Client: Which surface of the target, glutaredoxin, does this 90-residue minibinder cover?

The target sequence is: MENSQLRAKIYGIPEDVYRCAGCAAVKEIFDEFKIPYEFIDVIYMAGDVQYNYKAIEEAAKASGVFPSKRVNYPVVILGGVYYPNLRTIKERLGELGYDIDSLD

The starting binder is: NELAEFFKENGEMPEMEIEEDGEISEESIMEALLRSGEVQSILRDALENPTADVRILMARREGNRLFVAVLVQRGDNVTLYLFRFRLRRR

The two are predicted to dock like this:
Amino acid sequence: MENSQLRAKIYGIPEDVYRCAGCAAVKEIFDEFKIPYEFIDVIYMAGDVQYNYKAIEEAAKASGVFPSKRVNYPVVILGGVYYPNLRTIKERLGELGYDIDSLD
Amino acid sequence: NELAEFFKENGEMPEMEIEEDGEISEESIMEALLRSGEVQSILRDALENPTADVRILMARREGNRLFVAVLVQRGDNVTLYLFRFRLRRR
Repeated sequence: MENSQLRAKIYGIPEDVYRCAGCAAVKEIFDEFKIPYEFIDVIYMAGDVQYNYKAIEEAAKASGVFPSKRVNYPVVILGGVYYPNLRTIKERLGELGYDIDSLD
Repeated sequence: NELAEFFKENGEMPEMEIEEDGEISEESIMEALLRSGEVQSILRDALENPTADVRILMARREGNRLFVAVLVQRGDNVTLYLFRFRLRRR
């Protein structure tokens, strides 16, 4: 039996640095549908602001902008596939049978 | 070194005029960014959009160079812009 559990990875900005509305929205969707996800901080507070250089590079590659570091966050990998925005994430979840209309 | 290498991948080296003996203010940084033709249209659009936000996350001076990180949020997306400027002596 293959692993049937859908998983996600979110490269994003934690709220103690800056409120990233898209990061919050994606987390809410995955929480509502009980989709497990890893949230990877691309910048974080440790005294002052710090840069997770490896995570930024990974996000740039996954979103197709590498070698540019001008990445649009959140970068969302759902089931191993990159989705560029909330709309396409919801469309994919609908294709997989989730009740996206309930999100309103 | 890591910071400098990280910033050079951005590909921009705009010249920025800031008074050397004064405080590097967010206003002076924003003015310099708006003089950069490449960045100007992005920032003006964000500043004119009531749902957008622009935040200077970091500005760190090392000698005659200024390293600036800027967050621009439009709708559900945040872009991290990384700039390295040469400071001109006034």

Consultant: It covers a loop-rich patch around target Y18 and C20, an aromatic stretch at target Y51 and Y53, and the target segment from K69 to Y73. All structures and binding outcomes here are computed rather than measured.

Client: What does L71V/Q73F/V78A do to the binder?

Consultant: It is predicted to be severely damaging. Originally, all three residues rest against target Y18, and binder Q73 hydrogen-bonds to it and to the target backbone at R19 and A21. The mutant has no reliable pose, so I can only infer that reduced packing and the missing amide are costly.

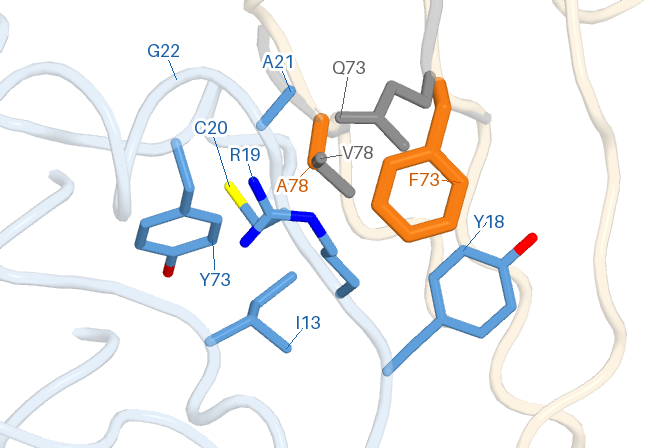
V78A and Q73F are shown near target Y18, C20 and Y73, with old side chains gray, new ones orange and target residues blue. In every panel, a dashed line is a polar contact in that particular model; the text goes by what most predictions agree on, which may be fewer bonds.

Client: What about N49D/R90Q?

Consultant: It scores above the start and becomes the current lead. Neither loop position touches the target steadily, before or after. Binder F7 gains contact with target K69, and binder N10 with target P67, but the contacts do not reveal how the mutations help.

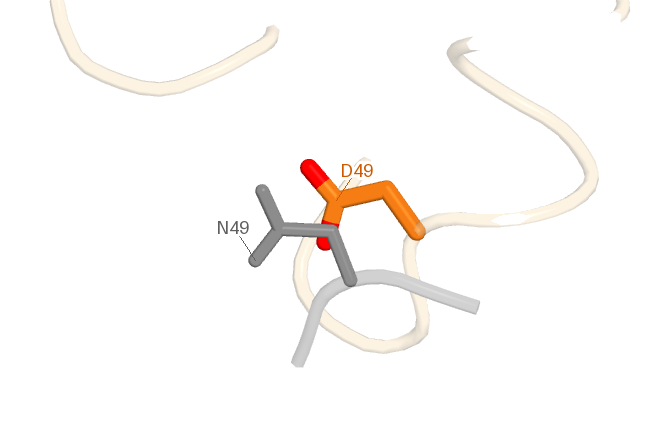
N49D is shown, with no target residue near enough to draw.

Client: How does D53W/Y81W fare on that background?

Consultant: It comes out far behind in the prediction. In the current lead, binder D53 hydrogen-bonds to target Y18, and binder Y81 lies against target R70. The mutant cannot be placed with confidence, perhaps because one or both tryptophans are too bulky.

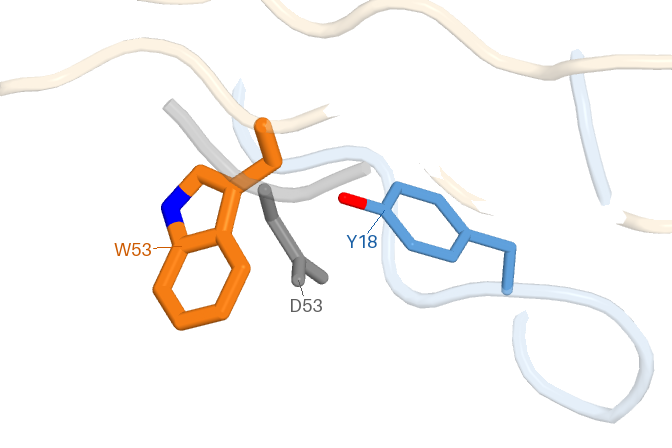
D53W is shown beside target Y18.

Client: And F6M/I42W?

Consultant: Predicted binding is weaker. Binder M6 keeps the phenylalanine's contacts with target Y53 and I56 but loses target K69, while binder W42 finds no steady partner. A flat ring may span that patch better than a flexible chain.

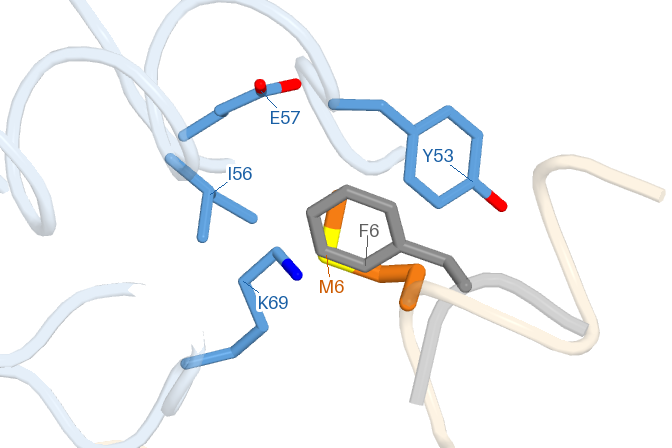
F6M is shown with target Y53, I56 and K69.

Client: What happens with I42Y/D76E/T79W?

Consultant: It is expected to reduce affinity. Binder E76 still touches target G22 and L86, and binder Y42 makes no lasting contact. T79W trades a hydrogen bond to target N72 for simple packing, a plausible cost beside a polar amide.

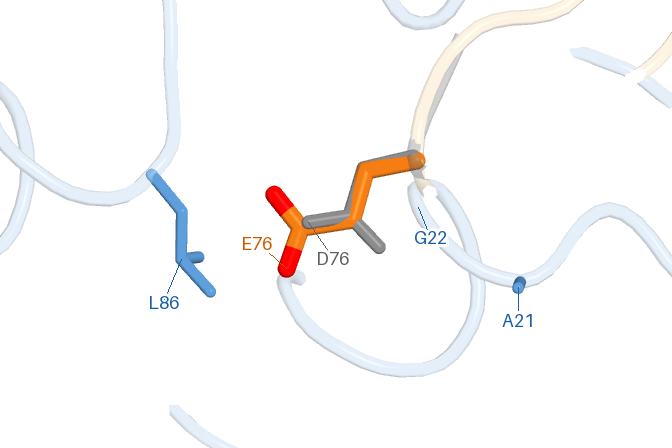
D76E is shown with target A21, G22 and L86.

Client: How about L3V/I42Q?

Consultant: It scores below the current lead. Binder V3 still meets target Y51, but the leucine's backbone hydrogen bond to target Y53 disappears. Binder Q42 gains a hydrogen bond to target R70, which apparently does not offset the other changes.

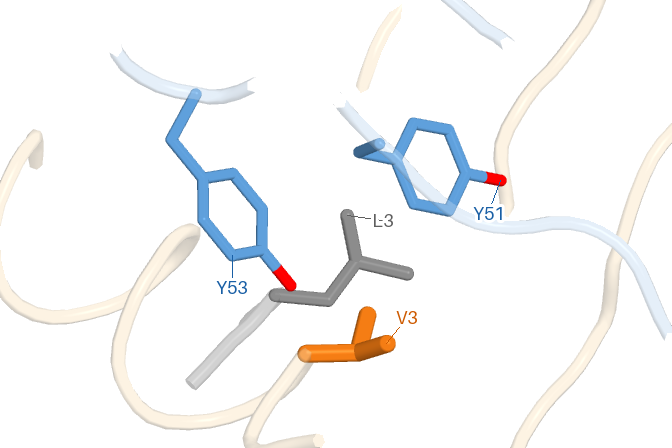
L3V is shown with target Y51 and Y53.

Client: What does L3M/V78F give?

Consultant: Predicted binding is far weaker, with no dependable pose. Binder V78 normally nestles against target I13 and C20 while its backbone pairs with target Y73. A phenyl ring might pry that pairing apart, though L3M could also contribute.

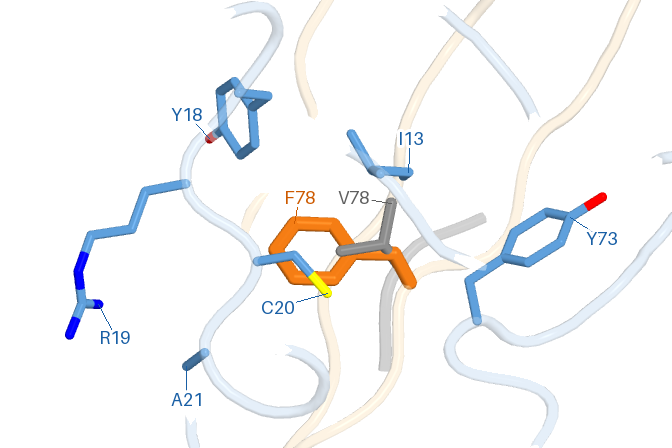
V78F is shown with target I13, C20 and Y73.

Client: And the trial with E9M/E12D/D53L?

Consultant: It is predicted to be highly damaging. E9M removes a salt bridge to target K69, E12D loses hydrogen bonds along target S68 to R70, and D53L gives up the bond to target Y18. Shedding these polar links together probably explains the drop.

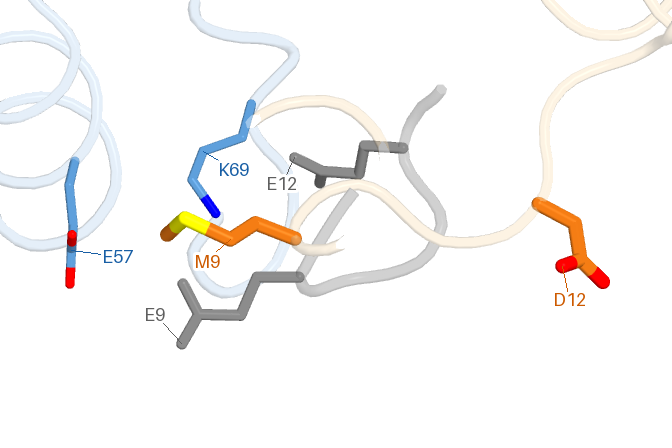
E12D and E9M are shown with target E57 and K69, with the old binder overlaid on the new pose.

Client: What comes of D53N/R55M?

Consultant: It is predicted to be tolerated, scoring about level, so the current lead stays. Binder N53 only grazes target Y18, losing the aspartate's hydrogen bond, while binder M55 lies against that ring as arginine does. This suggests that neither that bond nor the arginine's charge is essential.

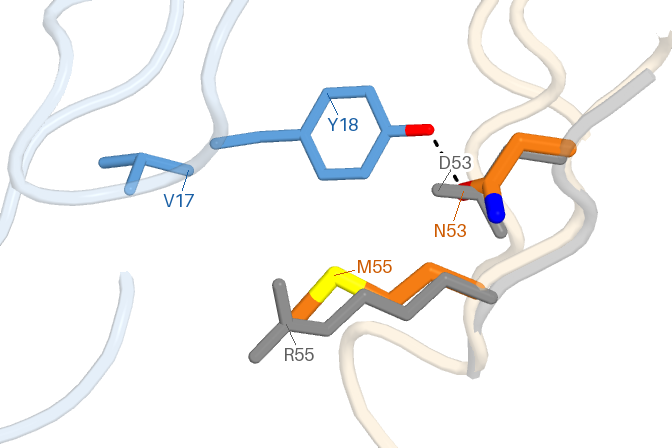
R55M and D53N are shown with target V17 and Y18.

Client: How does N10G/Q73R do?

Consultant: It scores far below the current lead. Binder G10 loses the asparagine's hydrogen bond to the backbone of target P67. Binder R73 keeps target Y18 but drops the glutamine's bonds to the target backbone at R19 and A21. Either loss could matter.

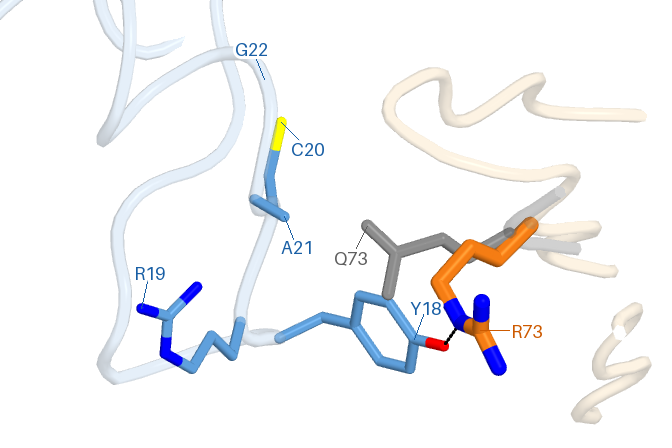
Q73R is shown with target Y18, R19 and A21.

Client: What about Q73M/L80F?

Consultant: It comes out behind in the prediction. Binder F80 reaches target I13 and V42 as well as the leucine's partners, target I43 and Y73. Binder M73 touches target Y18 without the glutamine's hydrogen bonds, and the added hydrophobic contact seems not to compensate.

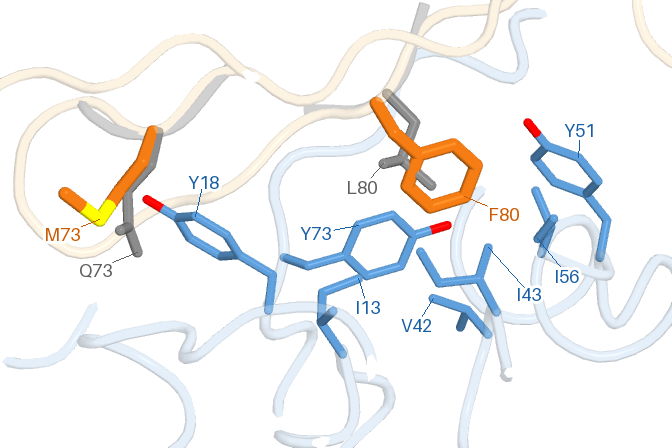
L80F and Q73M are shown with target I13, Y18, V42, I43 and Y73.

Client: And E12D/D76R?

Consultant: Predicted binding is essentially unchanged, and neither mutation is kept. Here binder D12 holds the hydrogen bonds along target S68 to R70, so the shorter acid can serve. Binder R76 touches target G22 and L86 just as aspartate does, suggesting that charge matters little there.

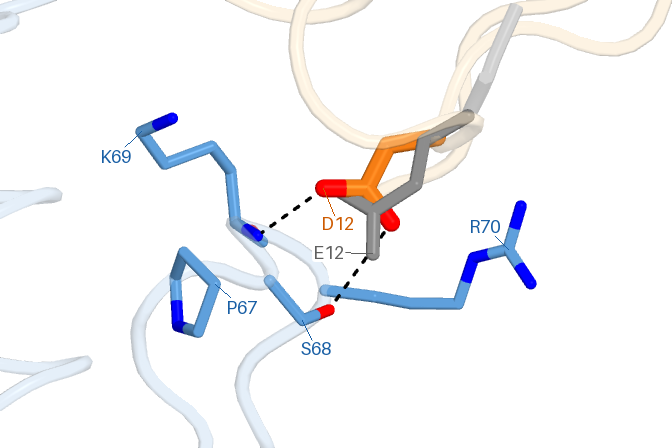
E12D is shown with target S68, K69 and R70.

Client: What is the effect of N10V/R55E?

Consultant: It is expected to reduce affinity. Binder V10 loses contact with target P67, while binder E55 stays against target Y18. Binder L3 and F7 also lose contacts, so the first helix may sit less well.

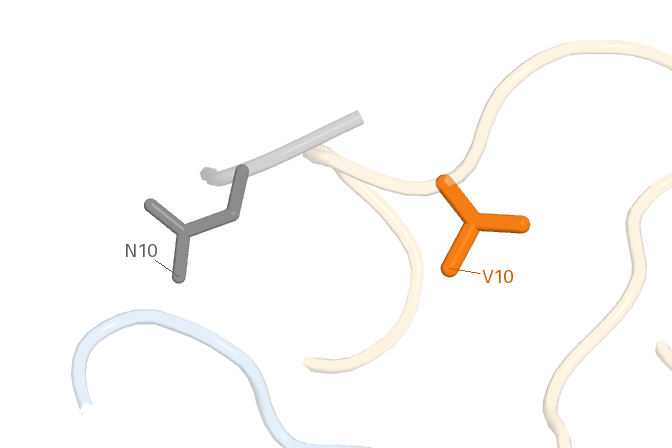
N10V is shown with the old binder overlaid on the new pose and no target residue near enough to draw.

Client: How does F6R/Q73E/L80S compare?

Consultant: It is predicted to be damaging. Binder R6 retains target Y53 but loses target I56 and K69, and binder S80 merely brushes target I43. Binder E73 keeps the glutamine's hydrogen bonds except that to target R19. Lost hydrophobic packing is a likely contributor.

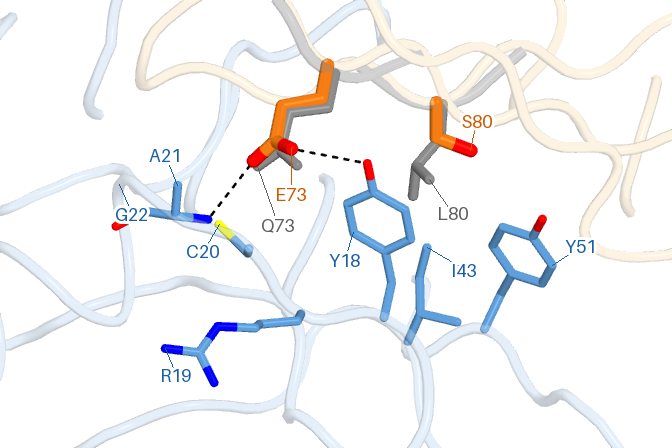
Q73E and L80S are shown with target Y18, A21, I43 and Y51.

Client: What about D53P/Q73A?

Consultant: Predicted binding is weaker. Both side chains lose their hydrogen bonds to target Y18, and binder A73 no longer bonds to the target backbone at R19 and A21. Proline may also strain the binder's strand.

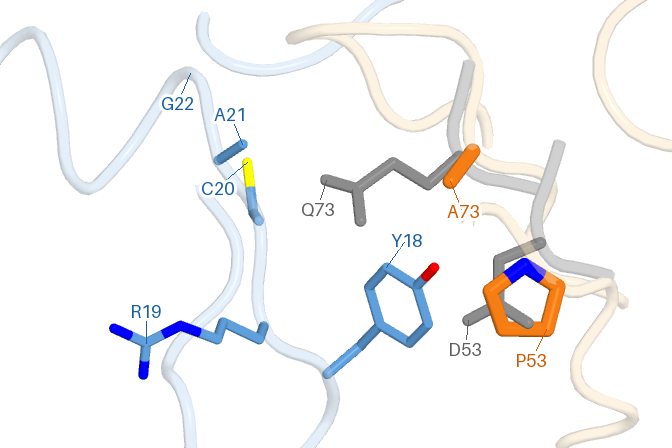
Q73A and D53P are shown with target Y18, R19 and A21.

Client: And N10G/E31R/M58D?

Consultant: It comes out ahead in the prediction, and all three mutations join the current lead. Binder M58 only skims target V49, whereas D58 rests against it and target Y51, hydrogen-bonding to the tyrosine. Binder G10 gives up target P67, and binder R31 has no steady contact. A carboxylate suits a tyrosine hydroxyl, but no trial isolates that contribution.

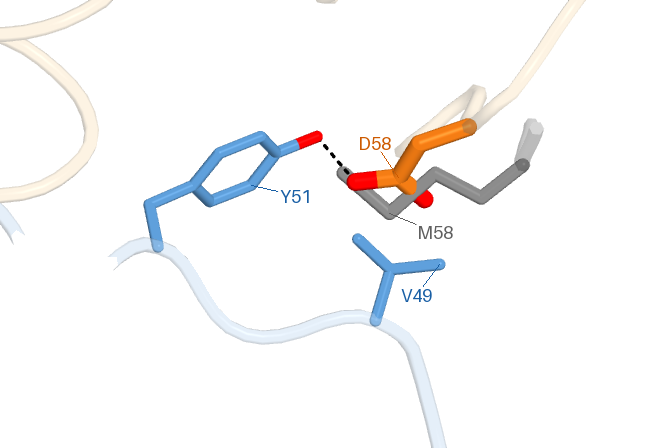
M58D is shown with target V49 and Y51.

Client: What does F6W/Q73Y do from there?

Consultant: It scores below the current lead. Binder W6 loses target Y51 while keeping the phenylalanine's other partners. Binder Y73 lies over target Y18, R19 and A21 without the glutamine's hydrogen bonds. The extra aromatic bulk seems a poor exchange.

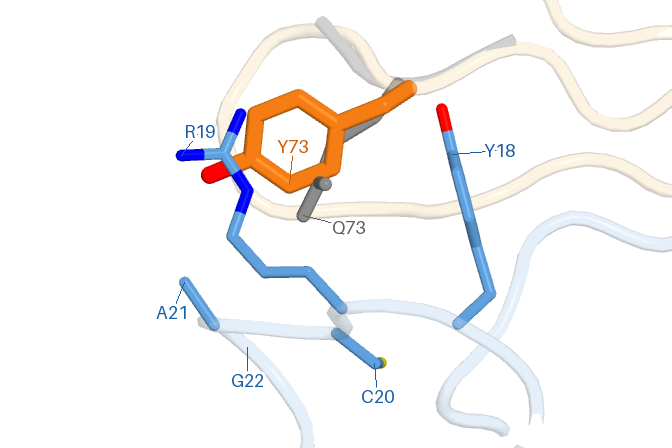
Q73Y is shown with target Y18, R19 and A21.

Client: How about G11V/Q73R?

Consultant: It is expected to enhance affinity and becomes the current lead. Binder V11 just brushes target R70. Binder R73 lies against target Y18 and R19 and keeps the bond to the latter's backbone, but loses the glutamine's other hydrogen bonds and brings like charges close. Binder R55 and D76 gain bonds to the target backbone at V17 and G22, respectively. These contacts do not clearly explain the gain, and the contrast with N10G/Q73R suggests that the surrounding sequence matters.

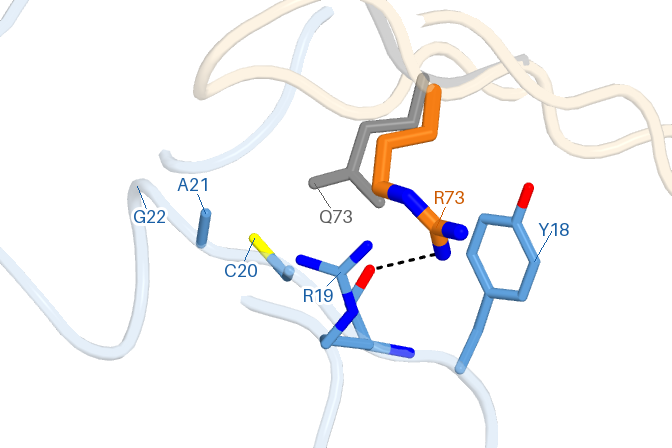
Q73R is shown beside target Y18, R19 and G22.

Client: Which design is best overall?

Consultant: The one carrying N10G/G11V/E31R/N49D/M58D/Q73R/R90Q, which scores far above the start and has a confidently predicted interface.

Its sequence is: NELAEFFKEGVEMPEMEIEEDGEISEESIMRALLRSGEVQSILRDALEDPTADVRILDARREGNRLFVAVLVRRGDNVTLYLFRFRLRRQ

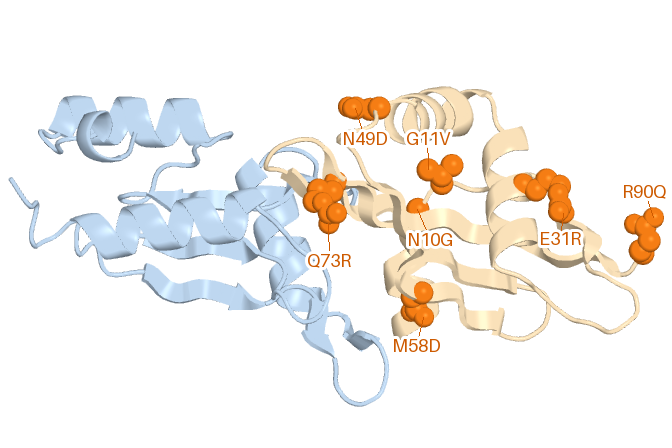
The final complex is shown with the target pale blue, the binder pale orange and the side chains that differ from the start as orange spheres.

Client: What does this target want from a binder?

Consultant: Every trial combines mutations, so single-position preferences are inferences. The predictions favor a binder strand whose backbone pairs with target V71 and Y73. On it, compact V78 fits against target I13 and C20, T79 hydrogen-bonds to target N72, and leucine suits binder position 80. In the binder's first helix, they favor L3 and F6 against target Y51, with the phenyl ring also reaching target Y53, I56 and K69.

They also favor a hydrogen-bond acceptor at binder position 58 for target Y51, an acid near target R70, and packing around target Y18 from binder positions 55 and 71. Binder position 73 does best with a side chain that donates a hydrogen bond to the target backbone at R19: glutamine or, in some backgrounds, arginine. Charge looks flexible at binder position 76.

Designs fare worse in the predictions with hydrophobic or aromatic residues at binder positions 53 and 73, replacements for binder F6, or a smaller or larger residue in place of binder V78.